Student: The target is a YdhG-like domain-containing protein from Flavobacteriales.

Target sequence: MKNTFKNSNEYILLFPEEVQQKLIELREIIHAEVPDLEEYIGYQMPAFRYKGKPLVYFAGYKKHIGFYPGAEGIRVFEEDFKQKGYKFSKGAVQFPIDQNIPAELVKKIVQFRAGEIDQKKS

Starting minibinder: SPGLTEEDKEKLRAVLRAAGDENPQALKVIRSMIRSGKPPWDFARSVAQNYFPDNKKALAALN

Predicted complex (target, then binder):
Amino acid sequence: MKNTFKNSNEYILLFPEEVQQKLIELREIIHAEVPDLEEYIGYQMPAFRYKGKPLVYFAGYKKHIGFYPGAEGIRVFEEDFKQKGYKFSKGAVQFPIDQNIPAELVKKIVQFRAGEIDQKKS
Amino acid sequence: SPGLTEEDKEKLRAVLRAAGDENPQALKVIRSMIRSGKPPWDFARSVAQNYFPDNKKALAALN
């Protein structure tokens, strides 16, 4: 399937400035946490690949950022989401635009996902 | 679309009907997921909840 966007920068520029800033902040947190990530567009949204496998996806919405670290990445951290009052589903958590990105929590989720990929030797 | 079951095709048709023209970008995203050969249905449902939180018919079509 061909993507509408060439890269994450092109995707991000289509949003209002306040959403852009949160998308950029989230992207930078993820990129800094795990070495050798490949940034790409998957399913029409920004994503990172680690060792050739999808790591996380993220997307902009009207009043929040959607973060998609996979079902286990949500399940393992759901008590943290409840404590912060974030809405979440089986494969996604929402970070409201009017709040700071929870950088330390994002780092832990990304490390967990990288660990899952490292354990699946294929 | 090779690899889709008839059930998968019906789910796609149902969500497209329920969403209509509400959010063209959302339909593009969801369509790309469903047509990926092995649709990530849990992921697609989560994306739909982000785009159409109040469209119960569209969300139910993805269950």

Tutor: All structures and outcomes here are predicted rather than measured, so real binding may differ.

Student: What does V29L do in the first trial?

Tutor: It is computed to be strongly unfavorable. Val29, on the binder's second helix, rests against the target's Gln44, and with leucine the binder has no reliable placement. The longer side chain may not fit there. The parent sequence keeps valine.

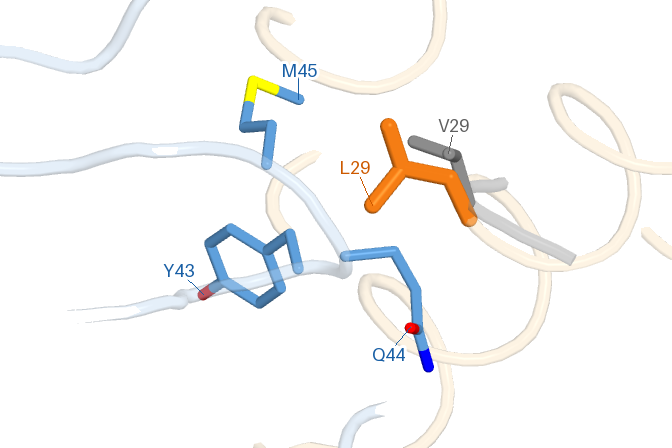
V29L overlaid on the earlier pose, with the old side chain gray, the new one orange, and target Tyr43, Gln44 and Met45 blue. Each close-up shows one of several predicted models, with close polar atoms joined by dashes; the text follows the consensus of the predictions, so the two can differ.

Student: What about F43P, in the binder's third helix?

Tutor: That is expected to hurt badly. The binder's Phe43 lies against target Tyr43, Met45, Tyr57 and Tyr68, and the variant yields no trustworthy complex. Proline takes the ring away from this hydrophobic patch and probably distorts the helix too.

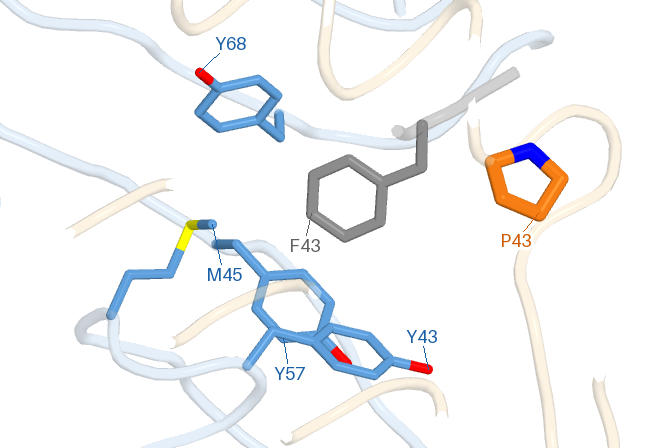
F43P overlaid on the earlier pose, with target Tyr43, Met45, Tyr57 and Tyr68.

Student: How does S32M fare?

Tutor: It is computed to be unfavorable. Ser32, on the second helix, only grazes target Tyr43 and Gln44. Methionine leaves the docking uncertain, perhaps through crowding, though such light contacts explain little.

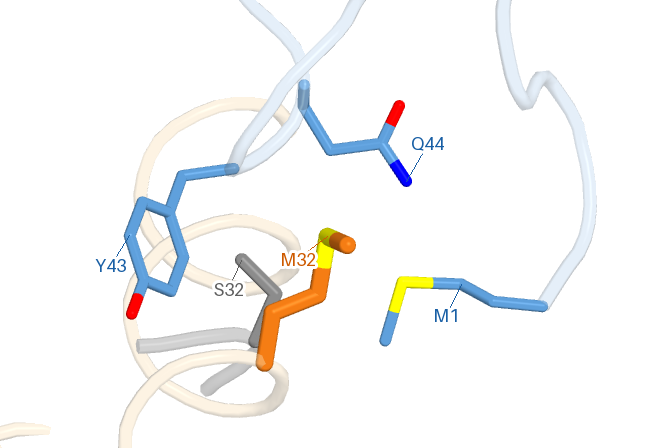
S32M beside target Met1, Tyr43 and Gln44.

Student: And Y51P?

Tutor: This change is expected to hurt greatly. Tyr51, on the third helix, leans on the target's Tyr61, and with proline no dependable arrangement emerges. Proline lacks the backbone NH used in helical hydrogen bonds, so it may unsettle this stretch.

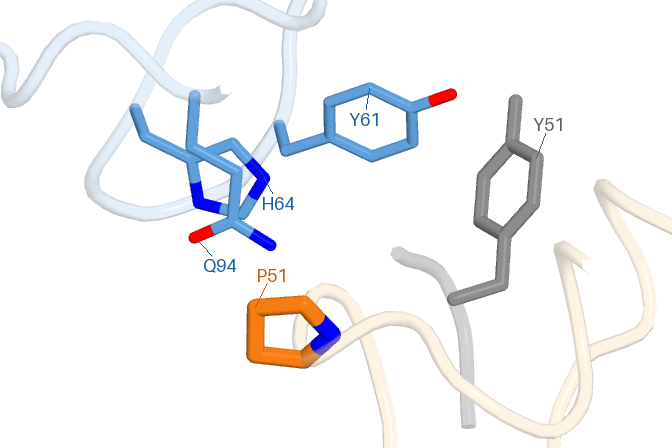
Y51P overlaid on the earlier pose, with target Tyr61, His64 and Gln94.

Student: What happens next door with N50R?

Tutor: It is computed to be very unfavorable. The binder's Asn50 sits against target Tyr61 and His64 and hydrogen-bonds to His64, Tyr68 and Gln94. The variant cannot be placed with confidence, plausibly because long, positive arginine does not fit this compact polar site.

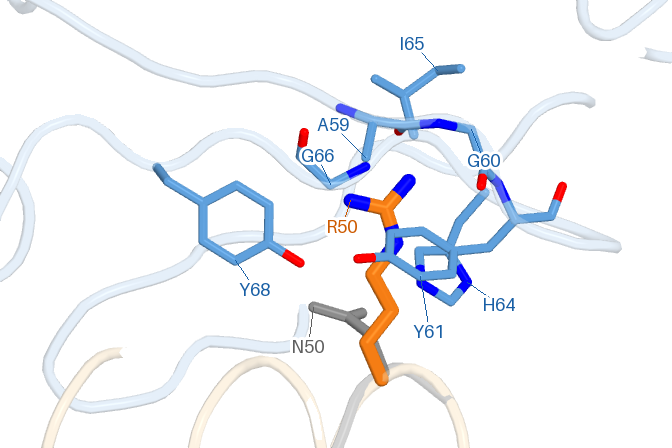
N50R overlaid on the earlier pose, with target Tyr61, His64, Gly66 and Tyr68.

Student: What does arginine do in V47R?

Tutor: It is expected to hurt. Val47, on the third helix, makes a nonpolar contact with the target's Tyr68, while the variant has no clear binding position. A long, charged side chain probably suits that aromatic surface poorly.

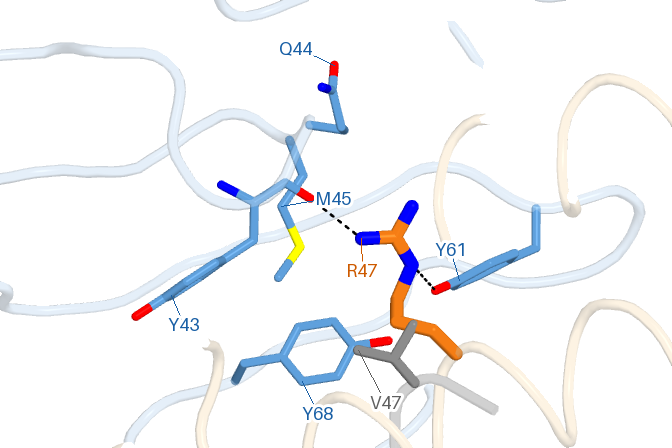
V47R among target Tyr43, Met45, Tyr61 and Tyr68.

Student: How about N50H?

Tutor: The change is computed to be strongly unfavorable. No reliable complex remains to compare with asparagine's hydrogen bonds to target His64, Tyr68 and Gln94. Histidine can also donate and accept hydrogen bonds, but its bulkier ring may present them at unsuitable angles.

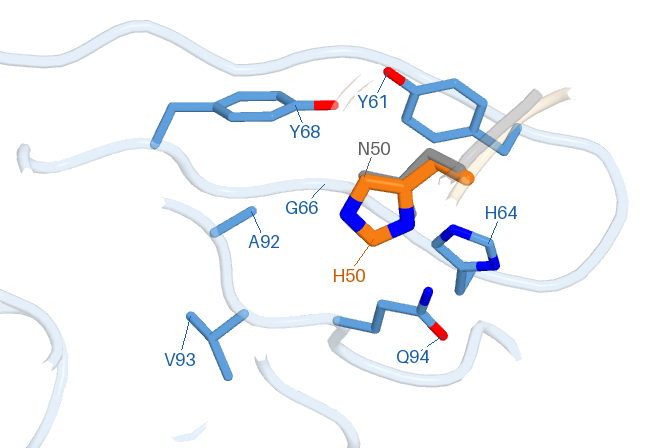
N50H overlaid on the earlier pose, with target Tyr61, His64, Tyr68 and Gln94.

Student: And Y51K?

Tutor: Lysine is expected to hurt severely. Where tyrosine meets the target's Tyr61, the variant offers no well-defined interface. Lysine is comfortable in helices, so its charge may be the trouble. The starting design is still the parent sequence.

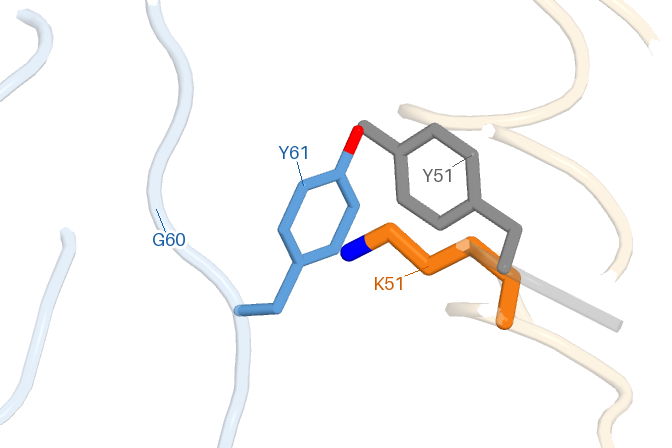
Y51K beside target Gly60 and Tyr61.

Student: What comes of Q25I?

Tutor: It is computed to be strongly favorable and enters the parent sequence. Gln25, on the second helix, brushes target Phe5 and Gln44, whereas isoleucine just reaches target Leu14. Elsewhere, binder Ser32 and Pro39 settle against target Tyr43, and binder Ser46 against Gly91. The binder's Asp42 loses its salt bridge to Lys90, and Asn50 its packing against His64. Isoleucine's own light contact hardly explains so large a gain; a nonpolar residue here may let the whole binder seat better.

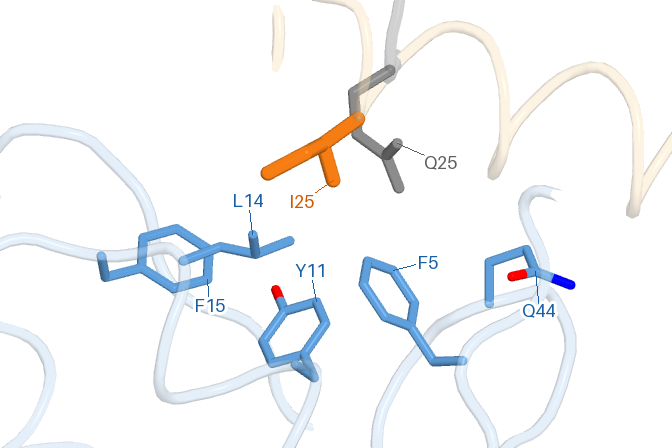
Q25I with target Phe5, Tyr11, Leu14, Phe15 and Gln44.

Student: With Ile25 in place, what does V29T do?

Tutor: It is expected to help, and it is carried forward. Valine contacts target Gln44 and Met45; threonine instead lies against target Tyr43 and hydrogen-bonds to its backbone. Binder Ile25 also gains contact with Phe5, and binder Ser36 a hydrogen bond to Tyr43. Unlike leucine, threonine keeps valine's size and branching, which probably lets it add a hydroxyl without crowding.

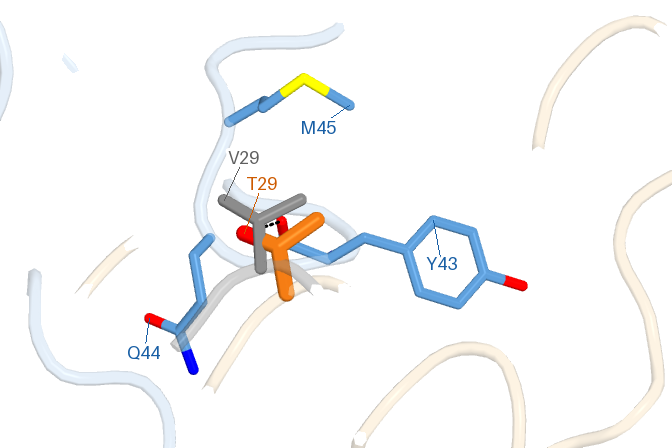
V29T beside target Tyr43, Gln44 and Met45.

Student: What about S46W?

Tutor: That is computed to be highly unfavorable. Ser46, on the third helix, nestles against Gly91 and Ala92 in a target loop, hydrogen-bonding to Ser89 and the Gly91 backbone. Tryptophan leaves the binder's placement unresolved, presumably because so close an approach has no room for its rings.

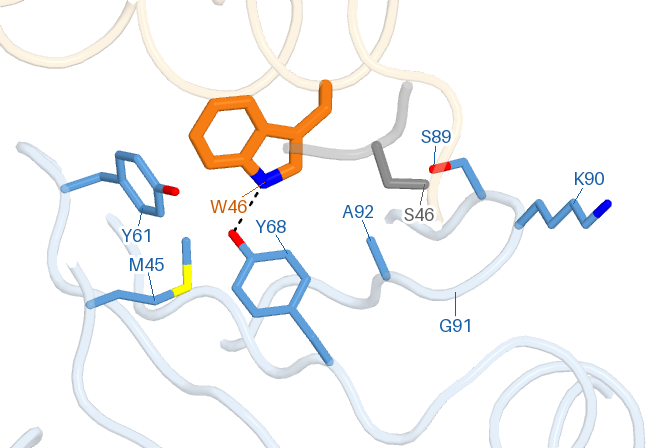
S46W with target Tyr68, Ser89, Lys90, Gly91 and Ala92.

Student: How does N50E compare with the parent sequence?

Tutor: It is expected to hurt a great deal. Glutamate contacts target Tyr61 and His64 and keeps the hydrogen bonds to His64 and Gln94, but loses the one to Tyr68. Binder Lys28 gains a bond to the target's Lys2 backbone, while Ile25 loses its packing with Phe5, and Ser36 and Ser46 their bonds to Tyr43 and Gly91, respectively. The extra length may nudge the binder out of position.

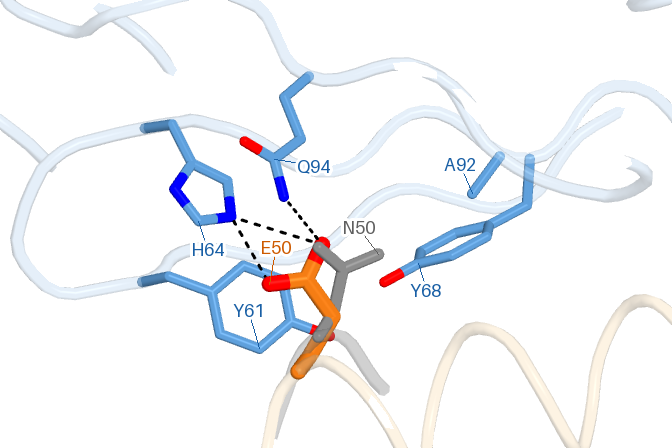
N50E among target Tyr61, His64, Tyr68 and Gln94.

Student: And S36W?

Tutor: This trial is computed to be unfavorable. Ser36, on the second helix, hydrogen-bonds to target Tyr43, whereas tryptophan only skims that residue and target Met1. It seems to give up a polar contact for very little packing.

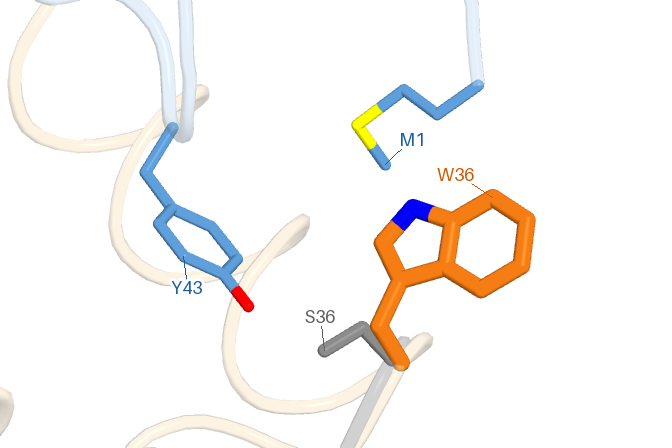
S36W near target Met1 and Tyr43.

Student: What does Y51A do?

Tutor: Alanine is expected to help, and it joins the parent sequence. It still touches target Tyr61, while binder Pro24 gains contact with Met1, and Ile25 with Tyr11 and Leu14. Hydrogen bonds from binder Lys28, Ser36 and Asn50 to target Thr4, Tyr43 and Tyr68, respectively, disappear. The ring therefore looks dispensable: a small residue may let the binder settle, without proline's backbone strain or lysine's charge.

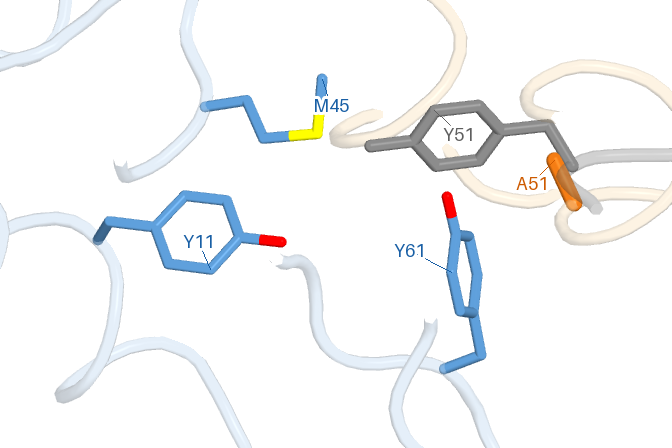
Y51A with target Tyr11, Met45 and Tyr61.

Student: How about F43M?

Tutor: It is computed to be about neutral, so phenylalanine stays. Methionine keeps the contacts with target Tyr43, Tyr57 and Tyr68 but loses Met45, which binder Thr29 now touches. A flexible hydrophobic chain can apparently stand in for the ring.

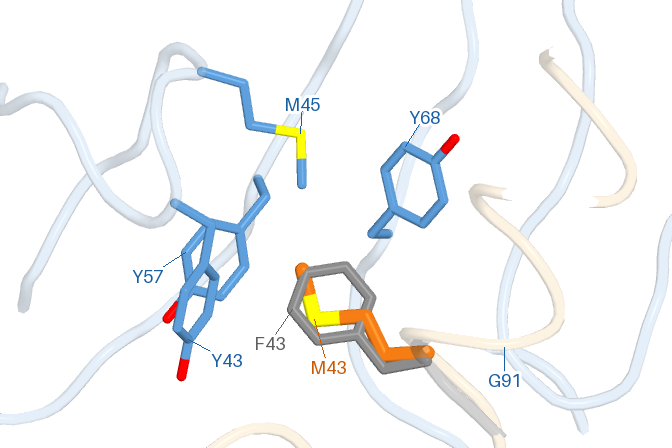
F43M among target Tyr43, Met45, Tyr57 and Tyr68.

Student: And F43H?

Tutor: That change is expected to hurt substantially. Histidine retains target Tyr57 and Tyr68 but loses Tyr43 and Met45. Binder Pro24 also loses its packing with Met1, and Asn50 with His64. Since methionine is tolerated, this patch seems to need hydrophobic bulk more than an aromatic ring, and histidine is likely too polar.

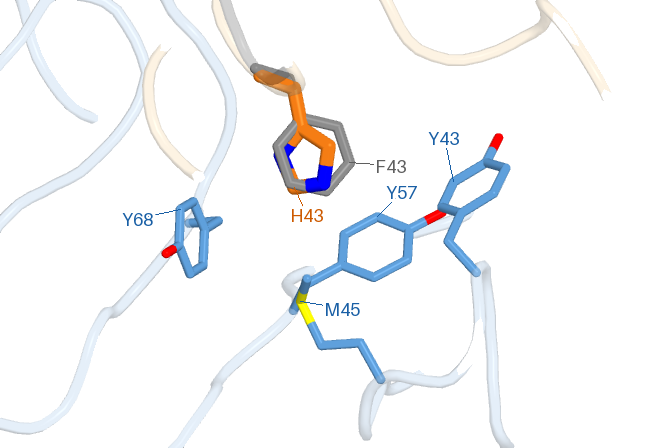
F43H among target Tyr43, Met45, Tyr57 and Tyr68.

Student: What happens with M33Y?

Tutor: It is computed to be unfavorable. Met33, on the second helix, rests against target Tyr43; tyrosine keeps that contact, bonds to the Tyr43 backbone and reaches target Met1. Binder Thr29 and Ser32 pick up Gln44, but Pro24 and Lys28 lose their packing with Met1, and Ile25 with Tyr11. The local gains may come at the expense of the earlier part of the helix.

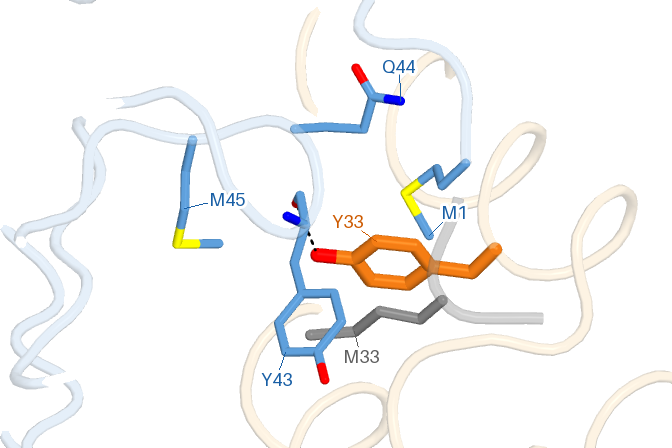
M33Y beside target Met1, Tyr43, Gln44 and Met45.

Student: What about N50D?

Tutor: It is expected to make little difference, and the parent sequence keeps asparagine. Both residues contact target Tyr61 and His64, but aspartate hydrogen-bonds to Tyr68 and Gln94 in place of His64. Binder Thr29 and Val47 gain contact with Met45, while Pro24 loses Met1 and Lys28 its bond to the Lys2 backbone. Aspartate has glutamate's charge and asparagine's size, which suggests that size matters more here than neutrality.

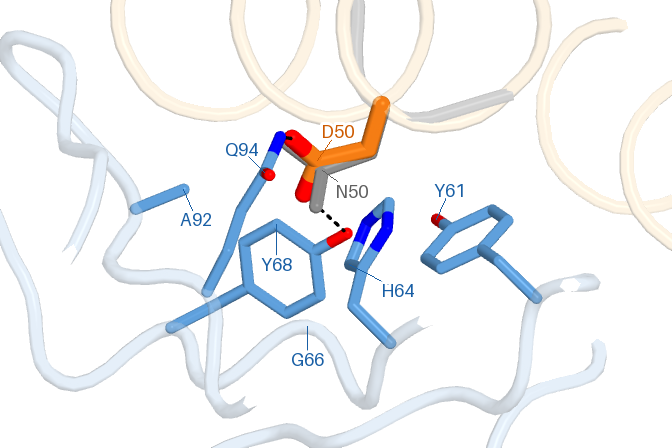
N50D among target Tyr61, His64, Tyr68 and Gln94.

Student: Which design comes out best overall?

Tutor: The one carrying Q25I, V29T and Y51A, which is computed to be far more favorable than the start.

Its sequence is: SPGLTEEDKEKLRAVLRAAGDENPIALKTIRSMIRSGKPPWDFARSVAQNAFPDNKKALAALN

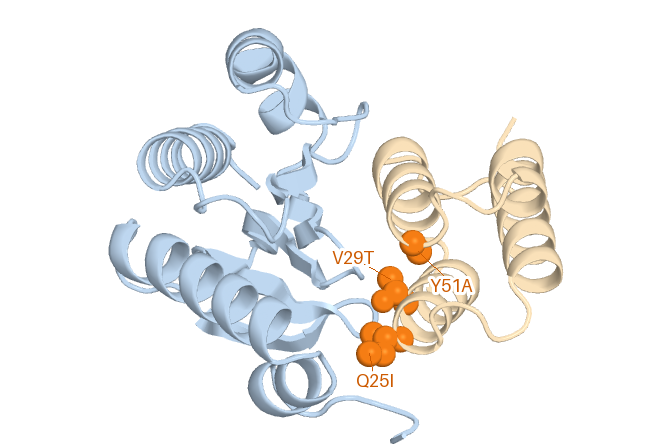
The whole final complex, with the target pale blue, the binder pale orange and the side chains that differ from the start as orange spheres.

Student: So what does this target want from a binder?

Tutor: On the binder's second helix, the predictions favor nonpolar isoleucine at 25, facing target Phe5, Tyr11, Leu14 and Phe15, and compact threonine at 29, bonding to the Tyr43 backbone. Binder Ser32, Met33 and the loop residue Pro39 gather around that same tyrosine, while Pro24 and Lys28 meet the target's N-terminus.

On the third helix, they favor phenylalanine or methionine at 43 against the target's tyrosines, small serine at 46 beside the Ser89 loop, and valine at 47. Position 50 does best with short, polar asparagine or aspartate near target His64 and Gln94, and 51 with alanine against Tyr61. They disfavor proline at 43 or 51, histidine at 43, positive charge at 47, 50 or 51, and added bulk at 29, 32, 33, 36, 46 or 50.